# Side-chain preferences of a minibinder against an H-NS family protein

The site on this H-NS histone family protein from Pseudomonadota poses a mixed chemical problem. Arginine-bearing loops, exposed backbone and polar strands lie beside a small hydrophobic patch on a helix, so a binder must accommodate charge, hydrogen bonding and nonpolar packing together.

Target sequence: MNLTQLLDEISKLDNATFVELTNQLSAQRQKRAQEIQAAAEQQIAVLTGGEAKAKGKRRPAAAKYVHPQSGQTWTGQGRQPKWFSEYLEKGGNEEDLKIK

Starting design, a helical minibinder of 94 residues: SEEANEELKEEYMENFQDMAEQIIEKVENGEASEEFLDGMLDDFENNMLTALVQFESEEVKELIISLLDQLESVLEGVDEENAEFVKELKEIAQ

Computed backbone of the complex, before any changes:
């Protein structure tokens, strides 16, 4: 199935099914972002000889937000990233950006 | 698409610059708390790893290394643990 065929099928969905589809697509984006991060962490462990993080009291990052299209993440520290602010200004919901 | 990927790359690069500027400002002003630094450096690491894997771009690498050089410089003598962490990130980015 190509993208054109897929979009045609999506256009035929009732509203409730469409909303559920968008929810599942959001979850899939988060999953893929997490898989990319995990692969990068594993690649780093190989490059550093198995040492993933500094030995100090640092903990692995627990990002609170992810941009569903760009994959950018934010722990909530510091100023809101432009991608976060712009998403909200365009009428997007903060809930869409939260990692669940 | 190639245009969307280039736009995405530029967004990452702008965000790296913004993160570095915030860290440098707070550290130089003596206002950087441990919580702030941990969060900001975790943000830098996570987005750096994603960008390096996703773009495989010399331009992105050069920017990241340049910013990490600056971060290491301002953290040395102020927060040795985080300065060492930044040094490790530079090794990964190279």
């Amino acid at each position: 199935m190509n993208l054109t065929q897929l979009l045609d099928e999506i256009s035929k969905l009732d509203n409730a099914t469409f909303v559920e589809l968008t929810n599942q697509l959001s979850a899939q984006r988060q999953k893929r972002a997490q898989e990319i991060q995990a692969a990068a962490e594993q690649q780093i462990a190989v490059l550093t000889g198995g040492e993933a993080k500094a030995k100090g009291k640092r903990r692995p990052a627990a990002a609170k937000y992810v941009h569903p299209q760009s994959g950018q993440t934010w722990t909530g520290q510091g100023r809101q990233p432009k991608w976060f602010s712009e998403y909200l200004e365009k009428g997007g919901n903060e809930e869409d950006l939260k990692i669940k | 698409s190639e245009e969307a990927n280039e736009e995405l790359k530029e967004e990452y690069m702008e965000n790296f610059q913004d993160m570095a500027e915030q860290i440098i400002e707070k550290v130089e002003n003596g206002e950087a708390s441990e919580e702030f630094l941990d969060g900001m450096l975790d943000d830098f690491e996570n987005n750096m790893l994603t960008a390096l894997v996703q773009f495989e771009s010399e331009e992105v690498k050069e920017l990241i290394i340049s910013l990490l050089d600056q971060l290491e410089s301002v953290l040395e003598g102020v927060d040795e643990e985080n300065a060492e962490f930044v040094k490790e990130l530079k090794e990964i980015a190279q």

All structures and effects described here come from computation, not experiment. Each variant is compared with the working design, the best one up to that point. Mutations always refer to the binder.

## Y12Q + D43E + E45R

Y12, in helix 1, packs against target S70 and Q72 and hydrogen-bonds to their backbone. In helix 2, D43 lies against target W74 and T75 and hydrogen-bonds to T75, while E45 has no steady partner. The predicted effect is negative, and the variant is dropped. No reliable binding pose emerges. Disturbing Y12 or D43 is a plausible cause, but the mutations cannot be separated.

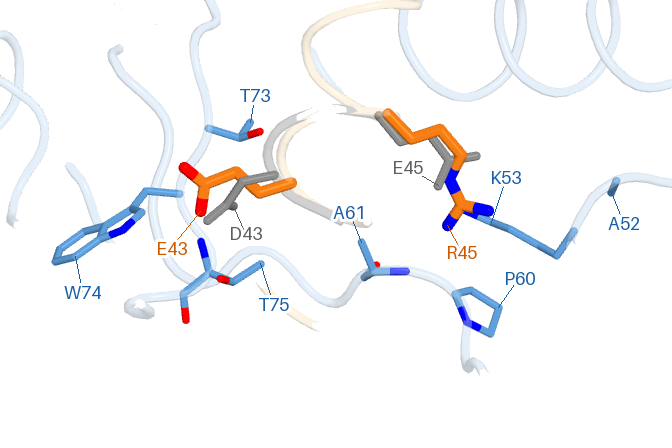
D43E and E45R laid onto the earlier design's pose near target P60, A61, W74 and T75, with old side chains gray, new ones orange and target residues blue. The close-ups each come from a single predicted structure, whose polar contacts are dashed; the text goes by what most predictions agree on, which may be fewer bonds.

## Y12F

This mutation removes only the hydroxyl of Y12, the residue bonded to the backbone of target S70 and Q72. It is predicted to be neutral, and tyrosine stays. F12 loses the hydrogen bonds but still packs against both residues, suggesting that the ring matters more than the hydroxyl.

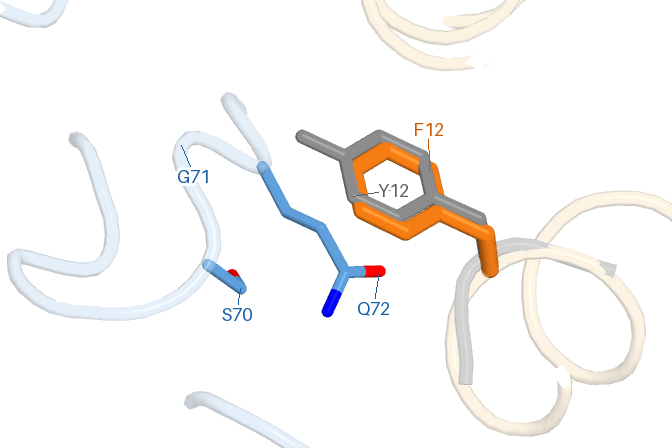
Y12F beside target S70, G71 and Q72.

## D42S

D42, in helix 2, forms a salt bridge with target R58 and rests against target A61. Serine is predicted to be beneficial and enters the working design. S42 hydrogen-bonds to R58 and to the A61 backbone while still packing there, although binder F36 loses contact with target G78. A small hydroxyl side chain may fit this loop more closely than a carboxylate.

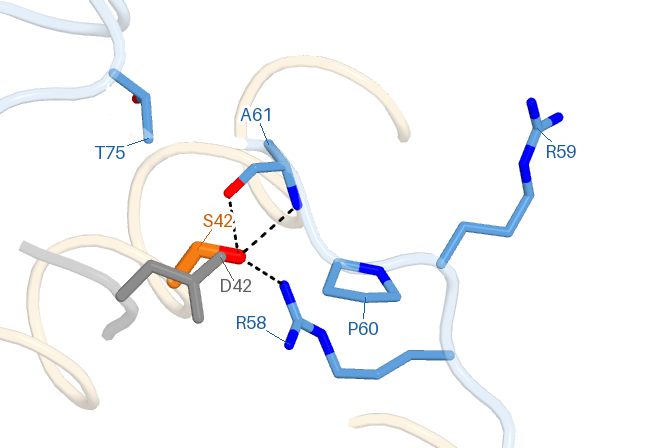
D42S with target R58, P60 and A61.

## E88R

E88, in helix 4, only grazes target K55. The charge reversal is predicted to be harmless but is not adopted. R88 finds no stable partner, while binder N15 gains a hydrogen bond to target Q72. Little seems to depend on a negative charge here.

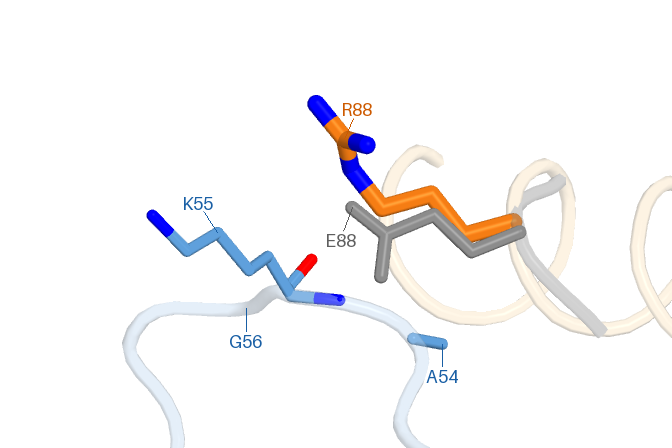
E88R near target A54, K55 and G56.

## L89A

L89, also in helix 4, has no lasting contact with the target. By the model, the variant is about as likely to bind, and leucine is kept. A89 likewise stays clear of the target, and the bond from binder N15 to target Q72 appears again without evident benefit.

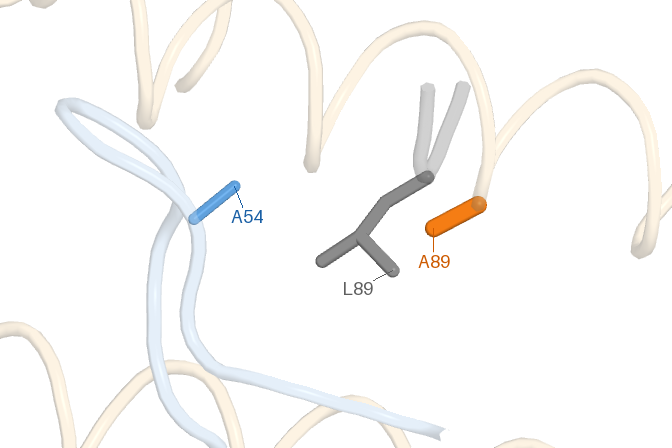
L89A near target A54.

## E11S

E11, in helix 1, makes marginal contact with target Q72. The predicted effect of serine is positive, so it is carried forward. S11 hydrogen-bonds to Q72, and binder F36 regains target G78. The shorter side chain probably places a polar group where the glutamine can use it.

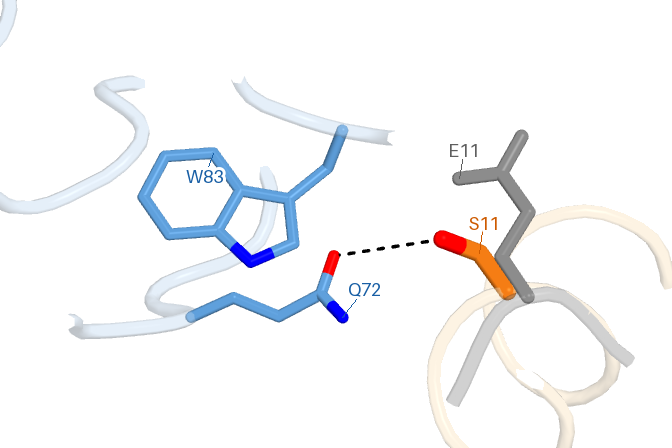
E11S with target Q72 and W83.

## L49M

L49, in helix 2, packs against I44 on the target's hydrophobic patch. Methionine is predicted to be tolerated, with no gain, and leucine remains. M49 meets the same isoleucine, as expected for an exchange between similarly sized nonpolar residues.

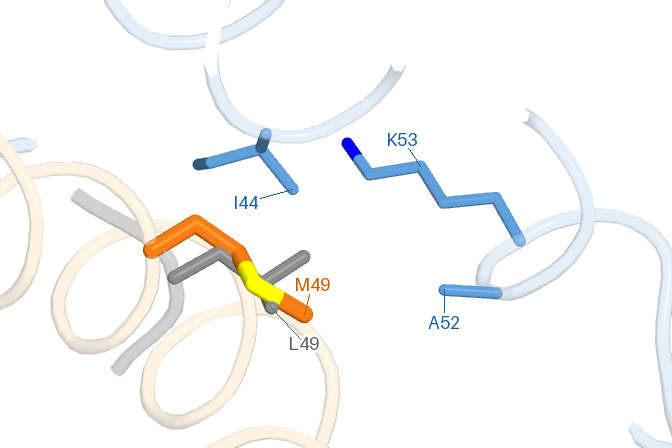
L49M with target I44, A52 and K53.

## Y12N + D38Q + L49I

In the working design, Y12 packs against target Q72 and bonds to the S70 and Q72 backbone. D38, in helix 2, pairs with target R59, and L49 touches target I44. The combination is predicted to be severely damaging and is discarded.

The pose shifts. N12 retains only packing against Q72, Q38 merely brushes the arginine loop, and I49 touches target A40 and I44. Binder N15 and N47 gain contacts with target Q72, and N47 with T73, but S11 loses its hydrogen bond. Losing the ring and the salt bridge may both contribute, though neither is isolated.

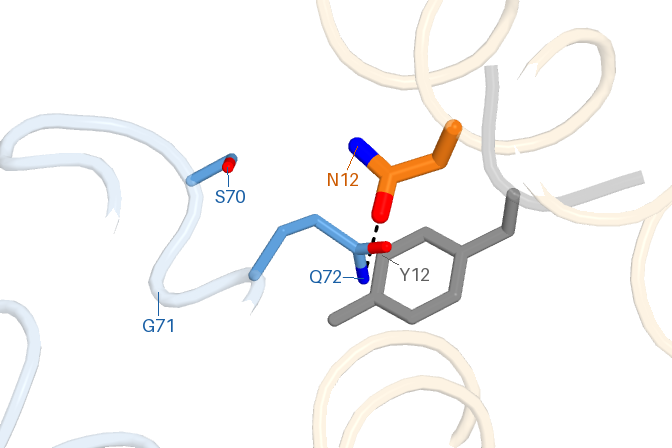
Y12N beside target S70, G71 and Q72.

## L41W + L49A + E88R

L41, in helix 2, skims target R58, and L49 touches target I44. E88 now packs against target A54 and K55 and bonds to the K55 and G56 backbone. The predicted effect is neutral, and none of these mutations is kept.

W41 still only skims R58, A49 still reaches I44, and R88 grazes target T48. Binder D38 gains a salt bridge to target R58 and binder I92 meets target L47, while binder M40 leaves target Q77. Gains and losses may cancel.

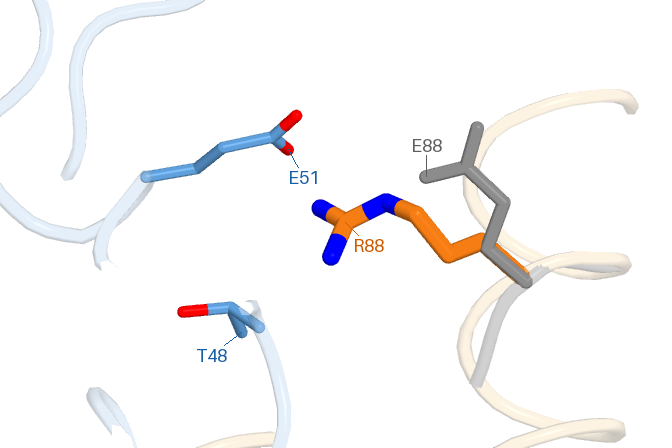
E88R near target T48 and E51, with the old binder laid onto the new pose.

## L8F + E35K + E88D

L8, in helix 1, touches target S70. E35, in helix 2, packs against and hydrogen-bonds to target Q77, and E88 engages target A54 through G56. This variant is more likely to bind, by the model, and becomes the working design.

F8 covers target Q69 as well as S70. K35 keeps the packing against Q77 without the hydrogen bond, and D88 has only slight contact with A54. The ring's broader coverage could help, but the contacts do not clearly explain the gain, and no single mutation can be credited.

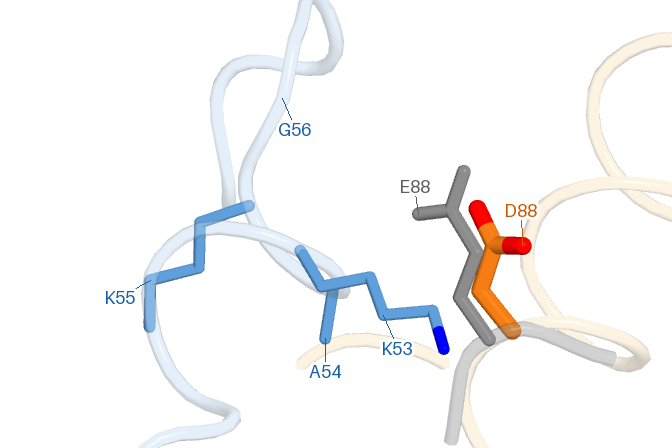
E88D near target A54, K55 and G56.

## F8I + D18N + D43P

F8 covers target Q69 and S70, D18 in helix 1 forms a salt bridge with target R79, and D43 engages target W74 and T75. The predicted effect is strongly negative, and the variant is rejected. The model finds no dependable pose. Proline may distort helix 2 as well as remove the bonds to T75, but the lost ring and charge could also matter.

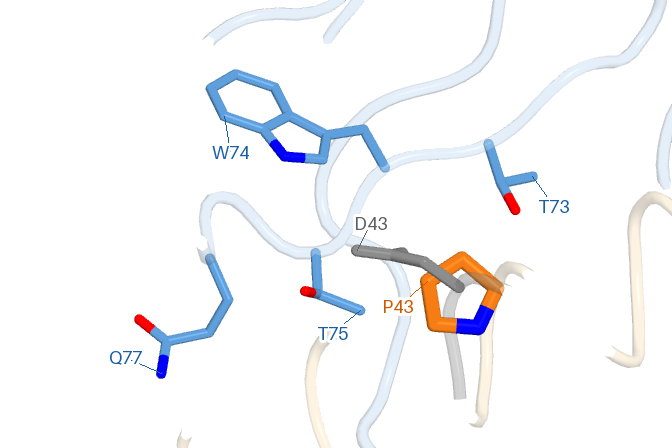
D43P with target T73, W74, T75 and Q77.

## A83L

A83, in helix 4, makes no consistent target contact. Leucine is predicted to be harmless and is not retained. L83 also lacks a partner, so its added bulk apparently has nothing on the target to pack against.

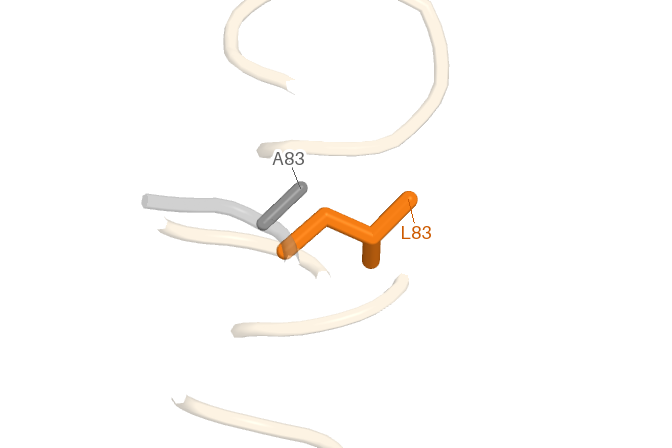
A83L, with no target residue close enough to be drawn.

## E91A

E91, later in helix 4, has no regular partner on the target. Its truncation is predicted to be neutral, leaving the working design unchanged. A91 forms no lasting contact either, and binder L49 loses target I44 at no apparent cost.

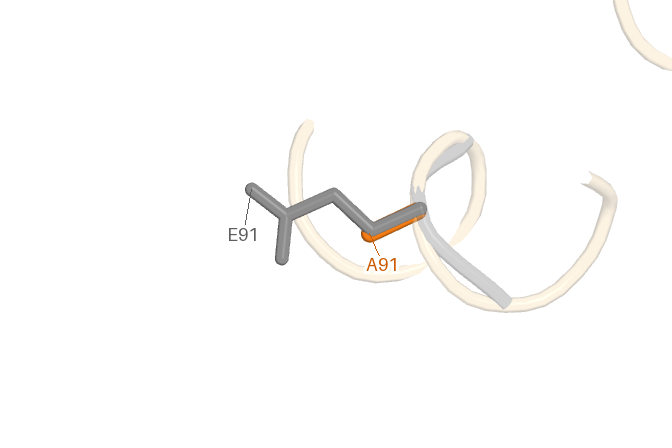
E91A with the old binder laid onto the new pose and no target residue near enough to be drawn.

## E45S

E45 makes glancing contact with target A54. The model rates the variant about equally likely to bind, and glutamate stays. S45 grazes target I44, binder L49 gains target A40, and binder F85 gains target I44 and T48. The contacts do not reveal why this extra packing brings no advantage.

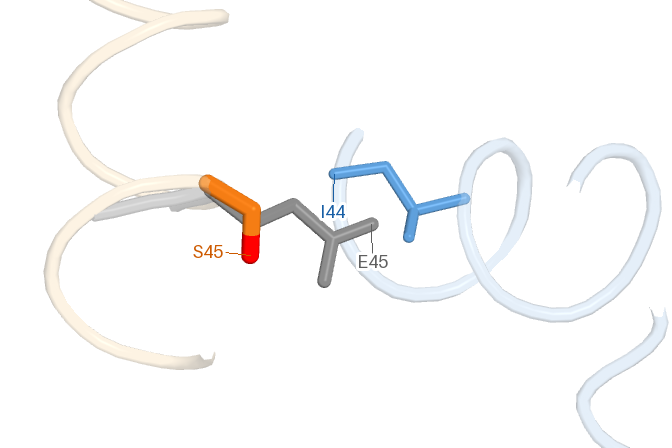
E45S near target I44, with the old binder laid onto the new pose.

## S11F

S11 hydrogen-bonds to target Q72. Phenylalanine is predicted to be harmful, so serine remains. F11 packs against target K82 and E86 instead, and binder L41 gains target R58. Neither phenylalanine nor the original glutamate makes the Q72 bond, which suggests that it underlies the preference for serine.

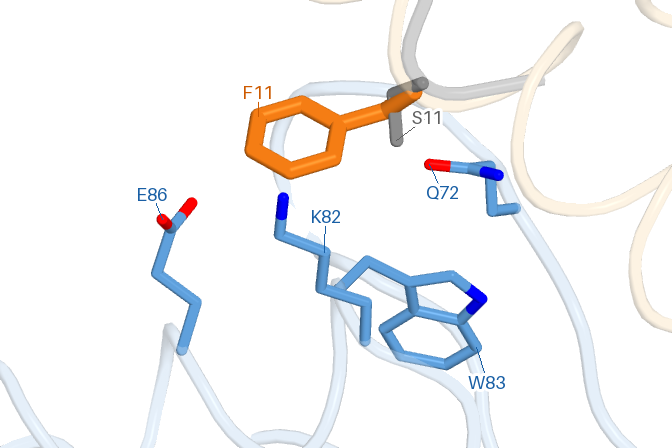
S11F with target Q72, K82, W83 and E86.

## E91W

E91, which lacks a steady target contact, is here replaced by a large aromatic residue. The mutation is predicted to be tolerated but is not carried forward. W91 reaches target T48, a contact that seems too peripheral to matter.

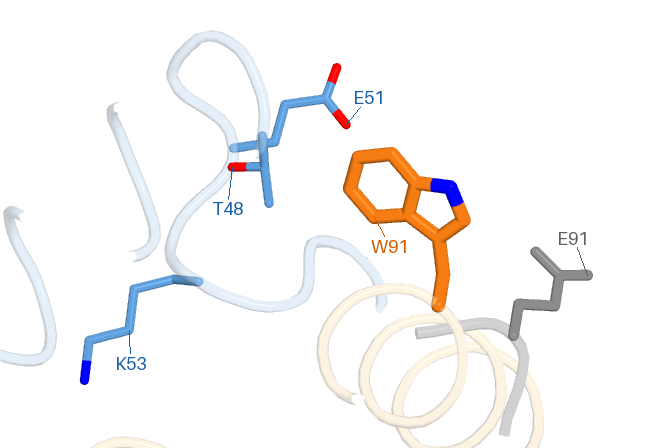
E91W with target T48, E51 and K53.

## F8Y + L49A + I92V

F8 lies against target Q69 and S70, L49 against target I44, and I92, in helix 4, against target A54. Together the mutations have a neutral predicted effect and are set aside. Y8 and A49 keep the same partners, V92 moves to target L47, and binder E45 gains I44. These packing sites appear to accept some variation in size.

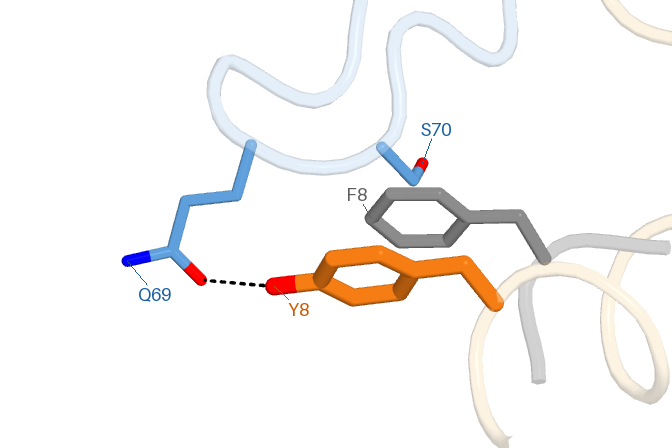
F8Y beside target Q69 and S70.

## Q22R

Q22, in helix 1, packs against target R79 and hydrogen-bonds to its backbone. Arginine is predicted to be highly deleterious and is not adopted. R22 brings a positive charge close to R79, the salt bridge from binder D18 disappears, and binder M40 loses target Q77. New contacts from binder D88 to target A54 and K55 do not compensate. Charge repulsion probably disrupts the interactions around this loop.

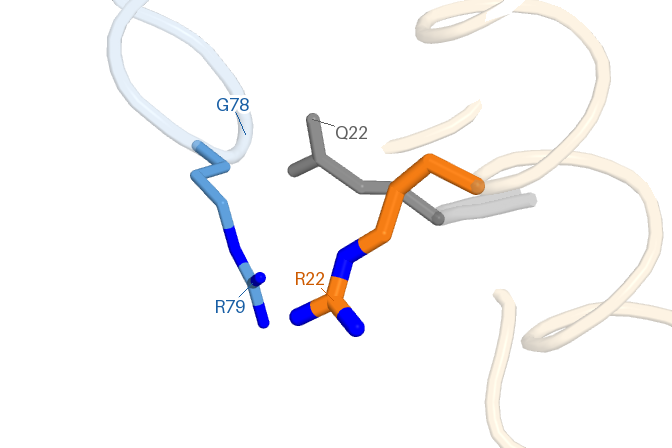
Q22R beside target G78 and R79.

## The final design

The best design overall carries L8F + E11S + E35K + D42S + E88D. By the model, it is far more likely to bind than the starting design, and its interface is predicted with confidence.

Final sequence: SEEANEEFKESYMENFQDMAEQIIEKVENGEASEKFLDGMLSDFENNMLTALVQFESEEVKELIISLLDQLESVLEGVDEENAEFVKDLKEIAQ

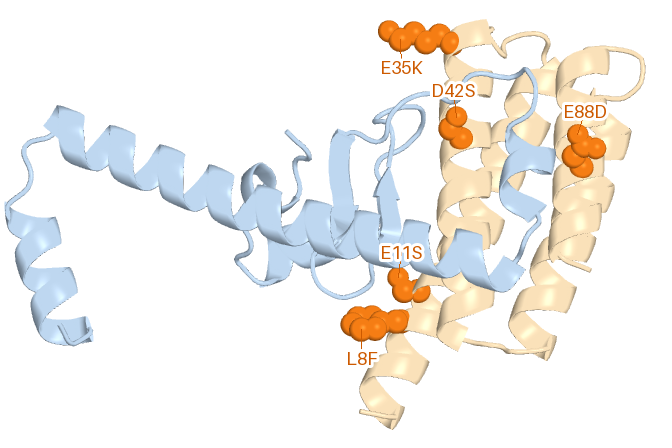
The final complex, with the target pale blue, the binder pale orange and side chains that differ from the start as orange spheres.

## What this target wants from a binder

The predictions place the interface mainly on binder helices 1 and 2. Along target Q69 to Q72, they favor a small hydrogen-bonding residue at binder position 11 and are consistent with aromatic rings at 8 and 12, where hydroxyls appear optional. At position 42, they favor serine against the target A61 backbone.

The modelled complex matches target positive charges with binder acids: E14 with K82, D18 with R79, and D38 with R58. Uncharged binder Q22 bonds to the R79 backbone. Binder G39, D43 and N47 hydrogen-bond along target T73 to T75, while binder K35, F36 and M40 pack against target Q77 and G78. Nonpolar binder L49, F85 and I92 meet target I44 and A54, with some freedom of size at 49 and 92. Mutations at binder positions 83, 89 and 91 make little predicted difference.

The predictions argue against positive charge at position 22 and a bulky ring at 11. They also counsel caution about removing the ring at 12 or altering D18, D38 or D43, although those mutations appear only in combinations.